The starting design was a 66-residue minibinder that laid two helices against the ascorbate-specific PTS system EIIA component from Bacillota.

Target sequence: MLSDLLNAHTIQVEDGSAYTWEDAIRKAAQPLIDLKFVETAYVDSMIDVVKEEGPYINIGPQVALAHARPNDSVHKIGLSLLKTNSSVDLVSEDHPVKLWFVLAATDSNSHLSVIQQLMTVLTNNDILNKLLEAPTVDAVMDALDEADEAEQ

Starting binder: GPMTPEEEERDLKELLRRFDLLDGMQRAFSREVQALGASDGEWHEITVRQAARLVAAMEQAARESQ

The binder's first helix ran from target Ser108, past His67 and Arg69, to the loop carrying Tyr56 and Ile59. Its second helix reached from target Pro61 along the helix bearing Ile115, Gln116, Met119 and Thr123. All structures here were predicted, and the binding outcomes were computed from their interfaces rather than measured. Each design was compared with the template, meaning the best sequence up to that point.

## Design 1: W43H and H44Q

Binder Trp43 lay against target Asn58, Gly60 and Pro61, and its neighbor His44 against target Thr123 and Asn125. Together, W43H and H44Q made predicted binding weaker, and neither was kept. The variant could not be placed reliably. Losing the broad indole surface is a plausible cause, but the two mutations were not separated.

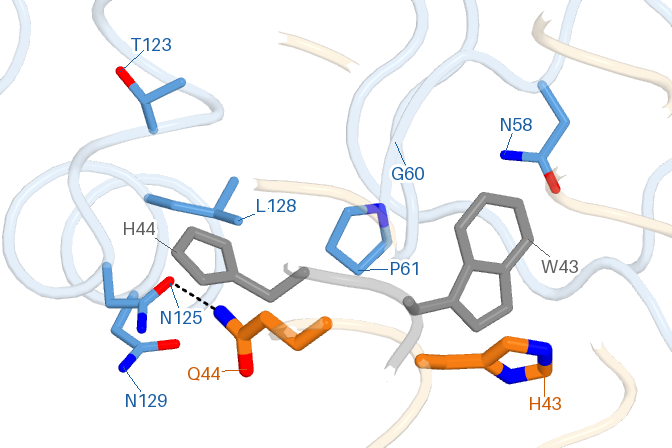
W43H and H44Q near target Asn58, Pro61, Thr123 and Asn125, with old side chains in gray, new ones in orange and target residues in blue. These views use one predicted model apiece and draw its polar contacts as dashes; only those that persist from model to model count as bonds in the text.

## Design 2: A51R

Binder Ala51 rested its methyl group on target Met119. What A51R did was sharply reduce predicted binding, so alanine stayed. There was no dependable pose to inspect, but a long, charged side chain probably suits this close, nonpolar contact poorly.

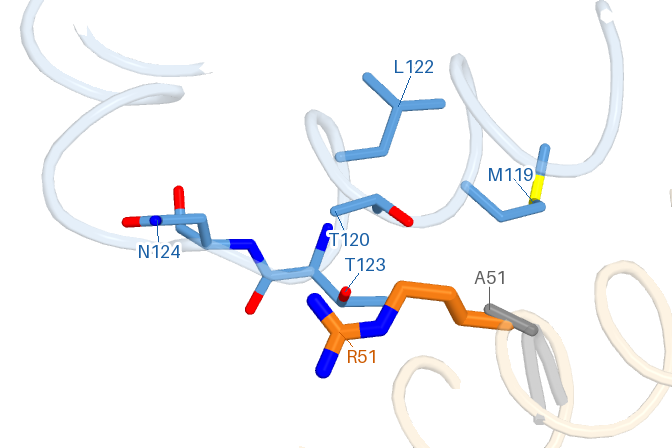
A51R laid onto the template's pose, beside target Met119, Thr120 and Thr123.

## Design 3: R18W

Binder Arg18 leaned on target Ser108 and hydrogen-bonded to its backbone. When R18W was modeled, the complex was greatly stabilized, and this became the template.

Trp18 preserved both interactions and also reached target His111. Elsewhere, binder Trp43 picked up target His95, while binder Asp11 and Leu15 gave up some packing around target Asp107. The site seemed to prefer a nonpolar surface to a flexible cation.

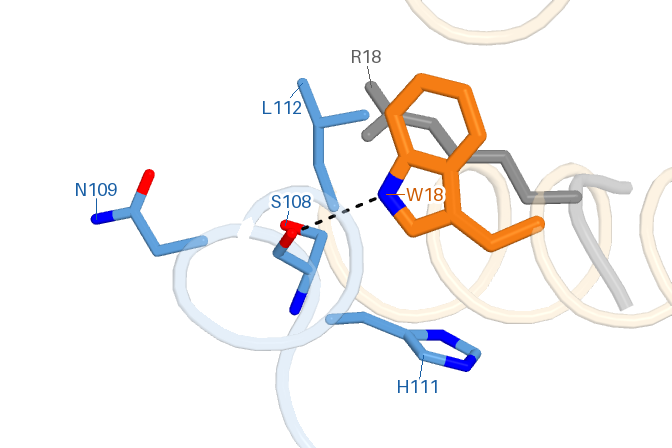
R18W beside target Ser108, His111 and Leu112.

## Design 4: W18I and F19D

Binder Trp18 sat on target Ser108 and His111, and Phe19 covered the target loop from His67 to Pro70. Relative to the template, W18I with F19D greatly strengthened the predicted association, and both were carried forward.

Ile18 lost the backbone hydrogen bond but fitted against target His111 and Leu112, and binder Asp11 and Leu15 recovered their packing. Asp19 still touched target Pro70 and now hydrogen-bonded to His67 and His111. A carboxylate can accept hydrogen bonds from histidines far better than a phenyl ring can, so either mutation could have contributed.

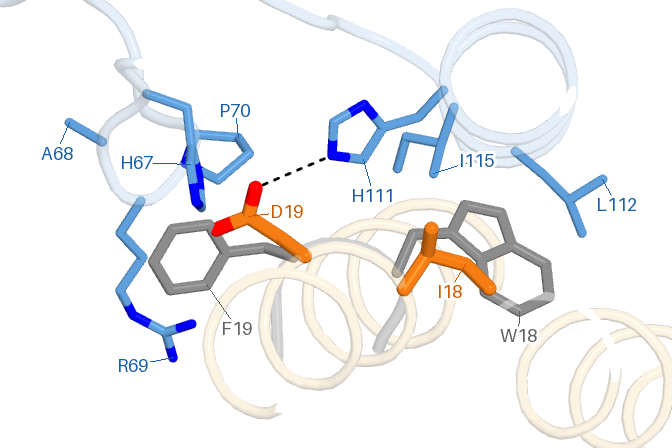
W18I and F19D among target His67, Pro70, His111 and Leu112.

## Design 5: L22Y, R27G and F29Y

Binder Leu22 nestled against target Leu65, His67 and Ile115. Arg27 formed a salt bridge with target Glu53 and touched Tyr56, while Phe29 covered target Asn58 to Gly60. The combination of L22Y, R27G and F29Y pushed predicted binding steeply downward and was dropped.

No trustworthy pose emerged. Tyrosine may have crowded either site, and glycine both removes the salt bridge and tends to loosen a helix.

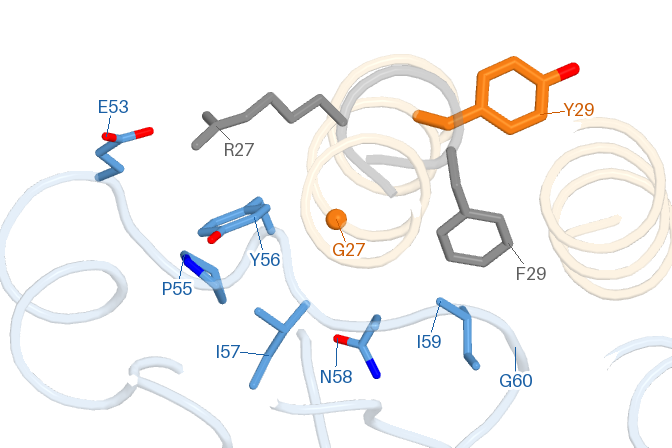
R27G and F29Y laid onto the template's pose, near target Glu53, Tyr56 and Ile59.

## Design 6: H44M, V48I and M58G

Binder His44 touched target Thr123 and Asn125, Val48 shared that threonine, and Met58 lay on target Leu112 and Ile115. Swapped into the template, H44M, V48I and M58G severely impaired predicted binding, and none was retained. The binding mode was uncertain. I would suspect the glycine first, since it strips away a hydrophobic contact, though it was never tested alone.

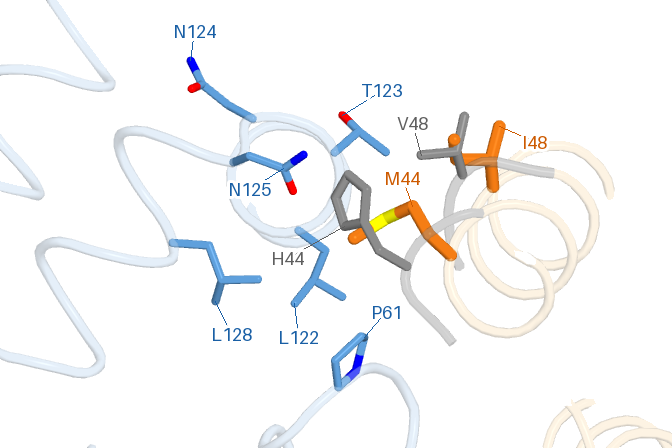
H44M and V48I near target Pro61, Thr123 and Asn125.

## Design 7: L15F and D19T

Binder Leu15 sat among target Pro70, His111 and the stretch from Ala105 to Ser108, while Asp19 bridged target His67 and His111. L15F with D19T made computed binding much weaker, and the template stood.

Phe15 lost target Asp107, and Thr19 bonded only to target His111, although binder Asp23 took over a bond to His67. Binder Leu16 also left target Arg69, and Glu59 lost its bond to target Gln116. The larger ring may have shifted the binder, compounding the loss of the aspartate's bridge.

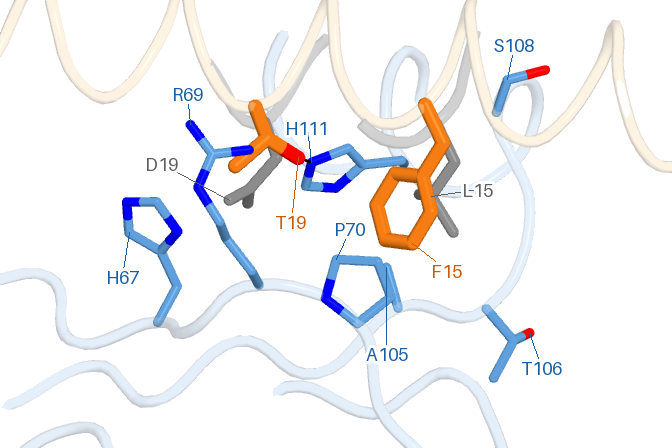
L15F and D19T with target His67, Pro70, Ser108 and His111.

## Design 8: I18T and D40I

Binder Ile18 contacted target His111 and Leu112, and Asp40 met target Pro61. The effect of I18T and D40I was to cut predicted binding heavily, so both were discarded.

Ile40 still met the proline, but Thr18 had no consistent partner, and binder Asp11 lost its hold on target Asp107 and Ser108. That points toward position 18, where threonine was probably too small and polar.

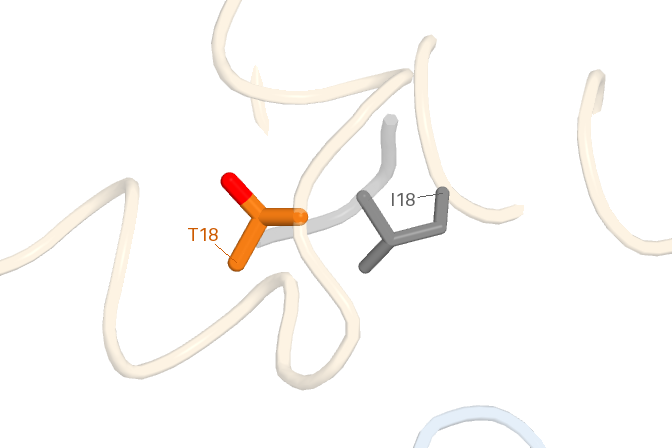
I18T with the old binder laid onto the new pose, and no target residue near enough to draw.

## Design 9: A62T

Binder Ala62 only grazed target Leu112. When A62T was modeled, the stability of the complex was essentially unaffected, and alanine was retained. Thr62 remained just as peripheral. Binder Ile18 gained contact with target Ser108 while Glu59 lost its bond to target Gln116, changes that may have been minor or offset each other.

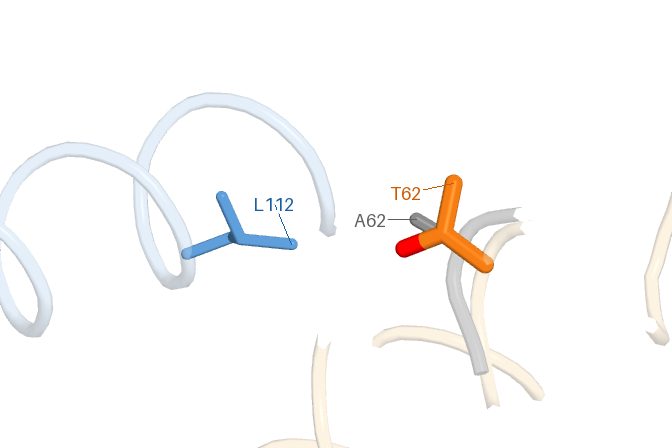
A62T next to target Leu112.

## Design 10: L15T and L22A

Binder Leu15 filled the space between target Pro70, Ala105 to Ser108 and His111, and Leu22 lay on target Leu65, His67 and Ile115. Relative to the template, L15T with L22A greatly weakened the predicted association, and both leucines stayed. The variant found no convincing placement, plausibly because shortening both side chains removed much of the first helix's hydrophobic footing.

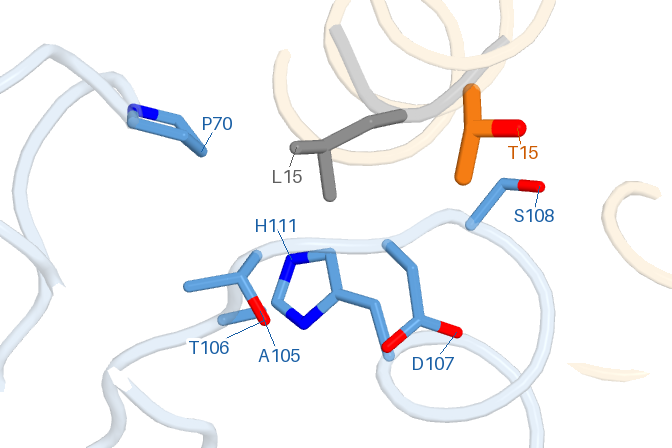
L15T laid onto the template's pose, among target Pro70, Thr106, Ser108 and His111.

## Design 11: L54F

Binder Leu54 rested on target Ile115 and Met119. L54F pushed predicted binding far downward and was not kept.

Phe54 touched target Leu112 and Ile115 but left Met119. Despite some gains on the first helix, binder Val55 lost target Met119, Met58 lost target Ile115, and Asp40 lost target Pro61. The ring was probably too bulky to let the second helix seat properly.

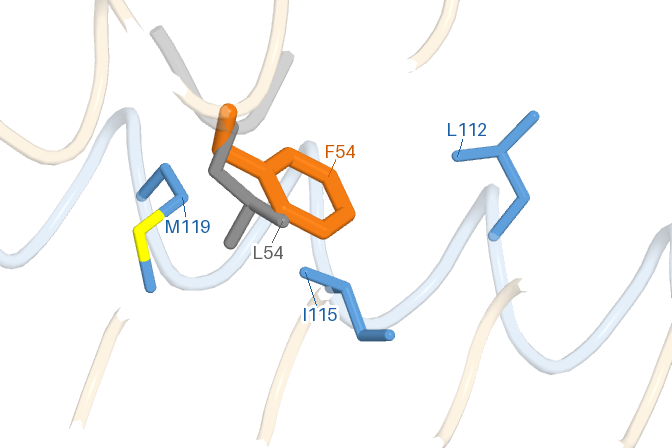
L54F beside target Leu112, Ile115 and Met119.

## Design 12: E59M

Binder Glu59 hydrogen-bonded to target Gln116. Swapped into the template, E59M badly impaired predicted binding, so glutamate remained. No reliable geometry was available. Methionine is a poor hydrogen-bond partner, but design 9 lost the same bond without penalty, so the contacts do not explain a drop this large.

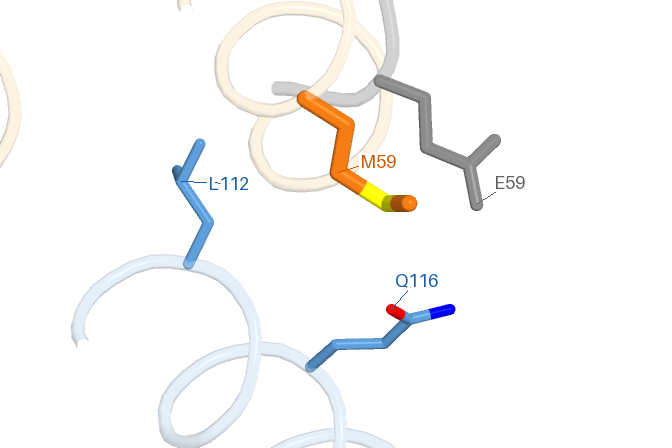
E59M near target Leu112 and Gln116.

## Design 13: E14L, F29V and T47F

Binder Glu14 touched target Ser108, Phe29 covered target Asn58 to Gly60, and Thr47 hydrogen-bonded to the backbone of target Ile59. E14L, F29V and T47F together made predicted binding stronger, and all three entered the template.

Leu14 stayed on the serine and Val29 merely brushed the isoleucine, but Phe47 spanned target Ile59, Met119, Leu122 and Thr123. Binder Trp43 now bonded to the Ile59 backbone, and Met25 reached target Met119. My reading is that the new ring filled a hydrophobic patch, perhaps with room made by the smaller valine, although no mutation was isolated.

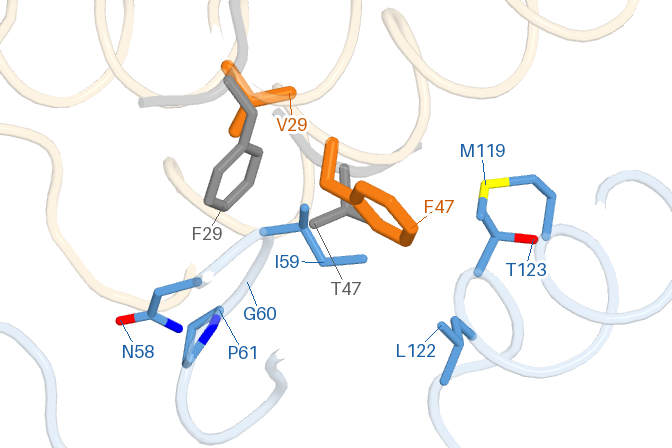
T47F and F29V with target Ile59, Met119, Leu122 and Thr123.

## Design 14: D23I and A51R

Binder Asp23 was only just within reach of target Tyr56 and His67, and Ala51 still sat on target Met119. What D23I and A51R did was reduce predicted binding, and neither was adopted.

Ile23 contacted target His67, while Arg51 lay along target Met119 and Thr123 and hydrogen-bonded to Thr120. However, binder Leu54 and Val55 both lost target Met119, and Val55 also lost Gln116. Taken with design 2, this suggests that arginine made its own contacts at its neighbors' expense.

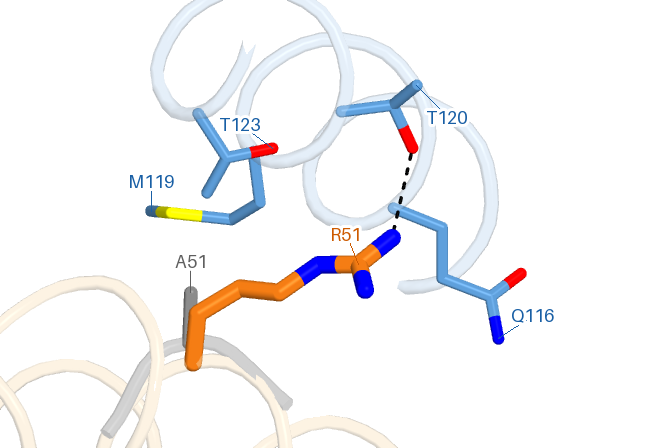
A51R among target Gln116, Met119, Thr120 and Thr123.

## Design 15: I18W

Binder Ile18 now touched target Ser108, His111 and Leu112. When I18W was modeled, the complex was destabilized, so isoleucine stayed.

Trp18 reached the same residues, but binder Asp19 lost its bond to target His111, and binder Asp11 and Leu14 lost packing against target Asp107 and Ser108, respectively. Tryptophan had outperformed arginine, yet here it seemed too large for the surrounding interactions.

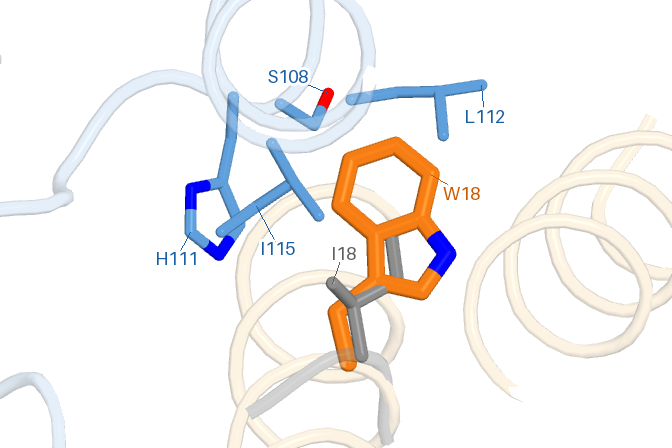
I18W against target Ser108, His111 and Leu112.

## Design 16: D20Y and W43Y

Binder Asp20 formed a salt bridge with target Arg69, while Trp43 covered target Asn58 to Pro61 and bonded to the Ile59 backbone. Relative to the template, D20Y with W43Y greatly weakened the computed association, and the pair was dropped.

Tyr43 stayed on the loop, hydrogen-bonding to target Asn58 instead. Tyr20 found no lasting contact, and binder Leu15 and Leu16 lost packing on target Pro70, Thr106 and Arg69. The missing salt bridge looks the likelier cause, though the smaller ring at 43 may have contributed.

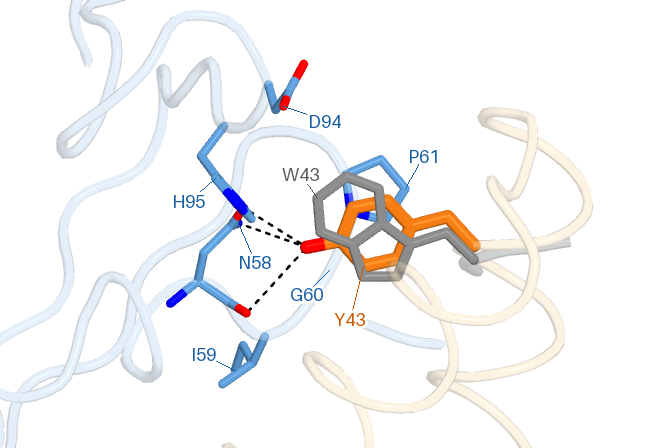
W43Y beside target Asn58, Ile59, Gly60 and Pro61.

## Design 17: D19T and D23Q

Binder Asp19 bonded to target His67 and His111 and touched Pro70, while Asp23 skimmed target Tyr56 and His67. D19T with D23Q pushed predicted binding neither up nor down to any real extent, and the template was unchanged.

Thr19 kept the bond to target His111 and lay against Arg69 and Pro70. Gln23 settled on target His67, and binder Leu15 regained target Ala105. Either these contacts compensated for the aspartate, or threonine was tolerable anyway and L15F was the main problem in design 7.

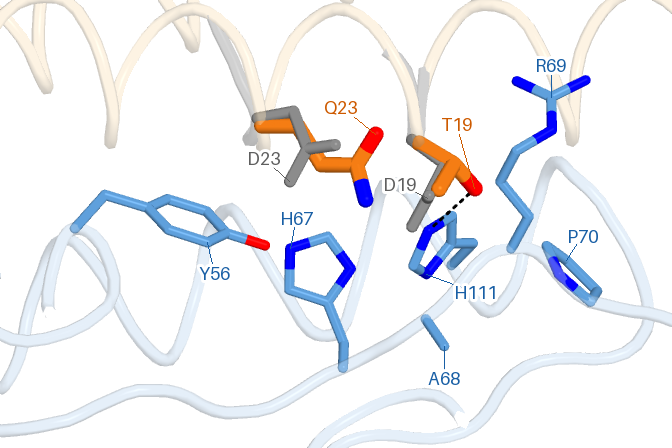
D19T and D23Q with target Tyr56, His67, Arg69, Pro70 and His111.

## What the predictions favor

The best overall was design 13, which ranked far above the start in predicted binding and differed from it by E14L, R18I, F19D, F29V and T47F.

Final binder: GPMTPEEEERDLKLLLRIDDLLDGMQRAVSREVQALGASDGEWHEIFVRQAARLVAAMEQAARESQ

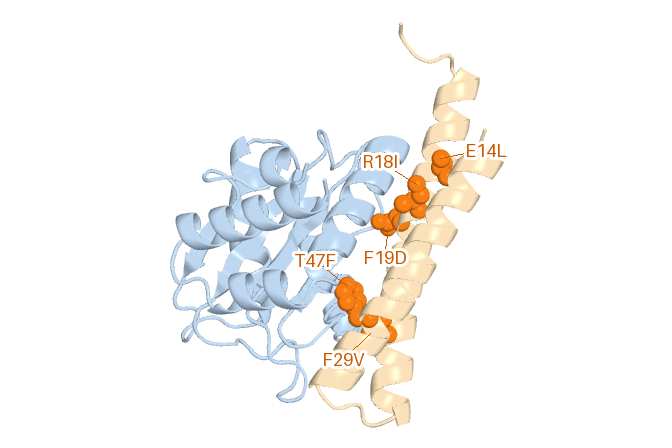
The whole final complex, with the target in pale blue, the binder in pale orange and side chains that differ from the start as orange spheres.

On the binder's first helix, the predictions favor medium-sized aliphatic side chains: Leu15 between target Pro70 and Ser108, Ile18 on target His111 and Leu112, and Leu22 against target Leu65 and Ile115. Beside these they favor polar partners, with a small hydrogen-bonding residue at 19 facing the target histidines, either aspartate or threonine accompanied by Gln23. The best design also kept salt bridges from Asp20 to target Arg69 and from Arg27 to target Glu53.

On the second helix, they favor Trp43 over the target loop from Asn58 to Pro61, and Phe47, alongside Val29 on the first helix, between target Ile59 and Met119. Further along, the close fit against the target helix suits a small Ala51, aliphatic Leu54 and Met58, and a retained Glu59.

The evidence is most direct at binder positions 18, 51, 54 and 59, which were mutated singly, while the other preferences are inferred from combinations. The predictions argue against arginine at 18 or 51, phenylalanine at 54 and methionine at 59, and less directly against glycine at helical contact positions or shrinking the aliphatic anchors. Added bulk seemed to help only where there was room for it, and a new contact was often a poor trade when neighboring residues lost theirs.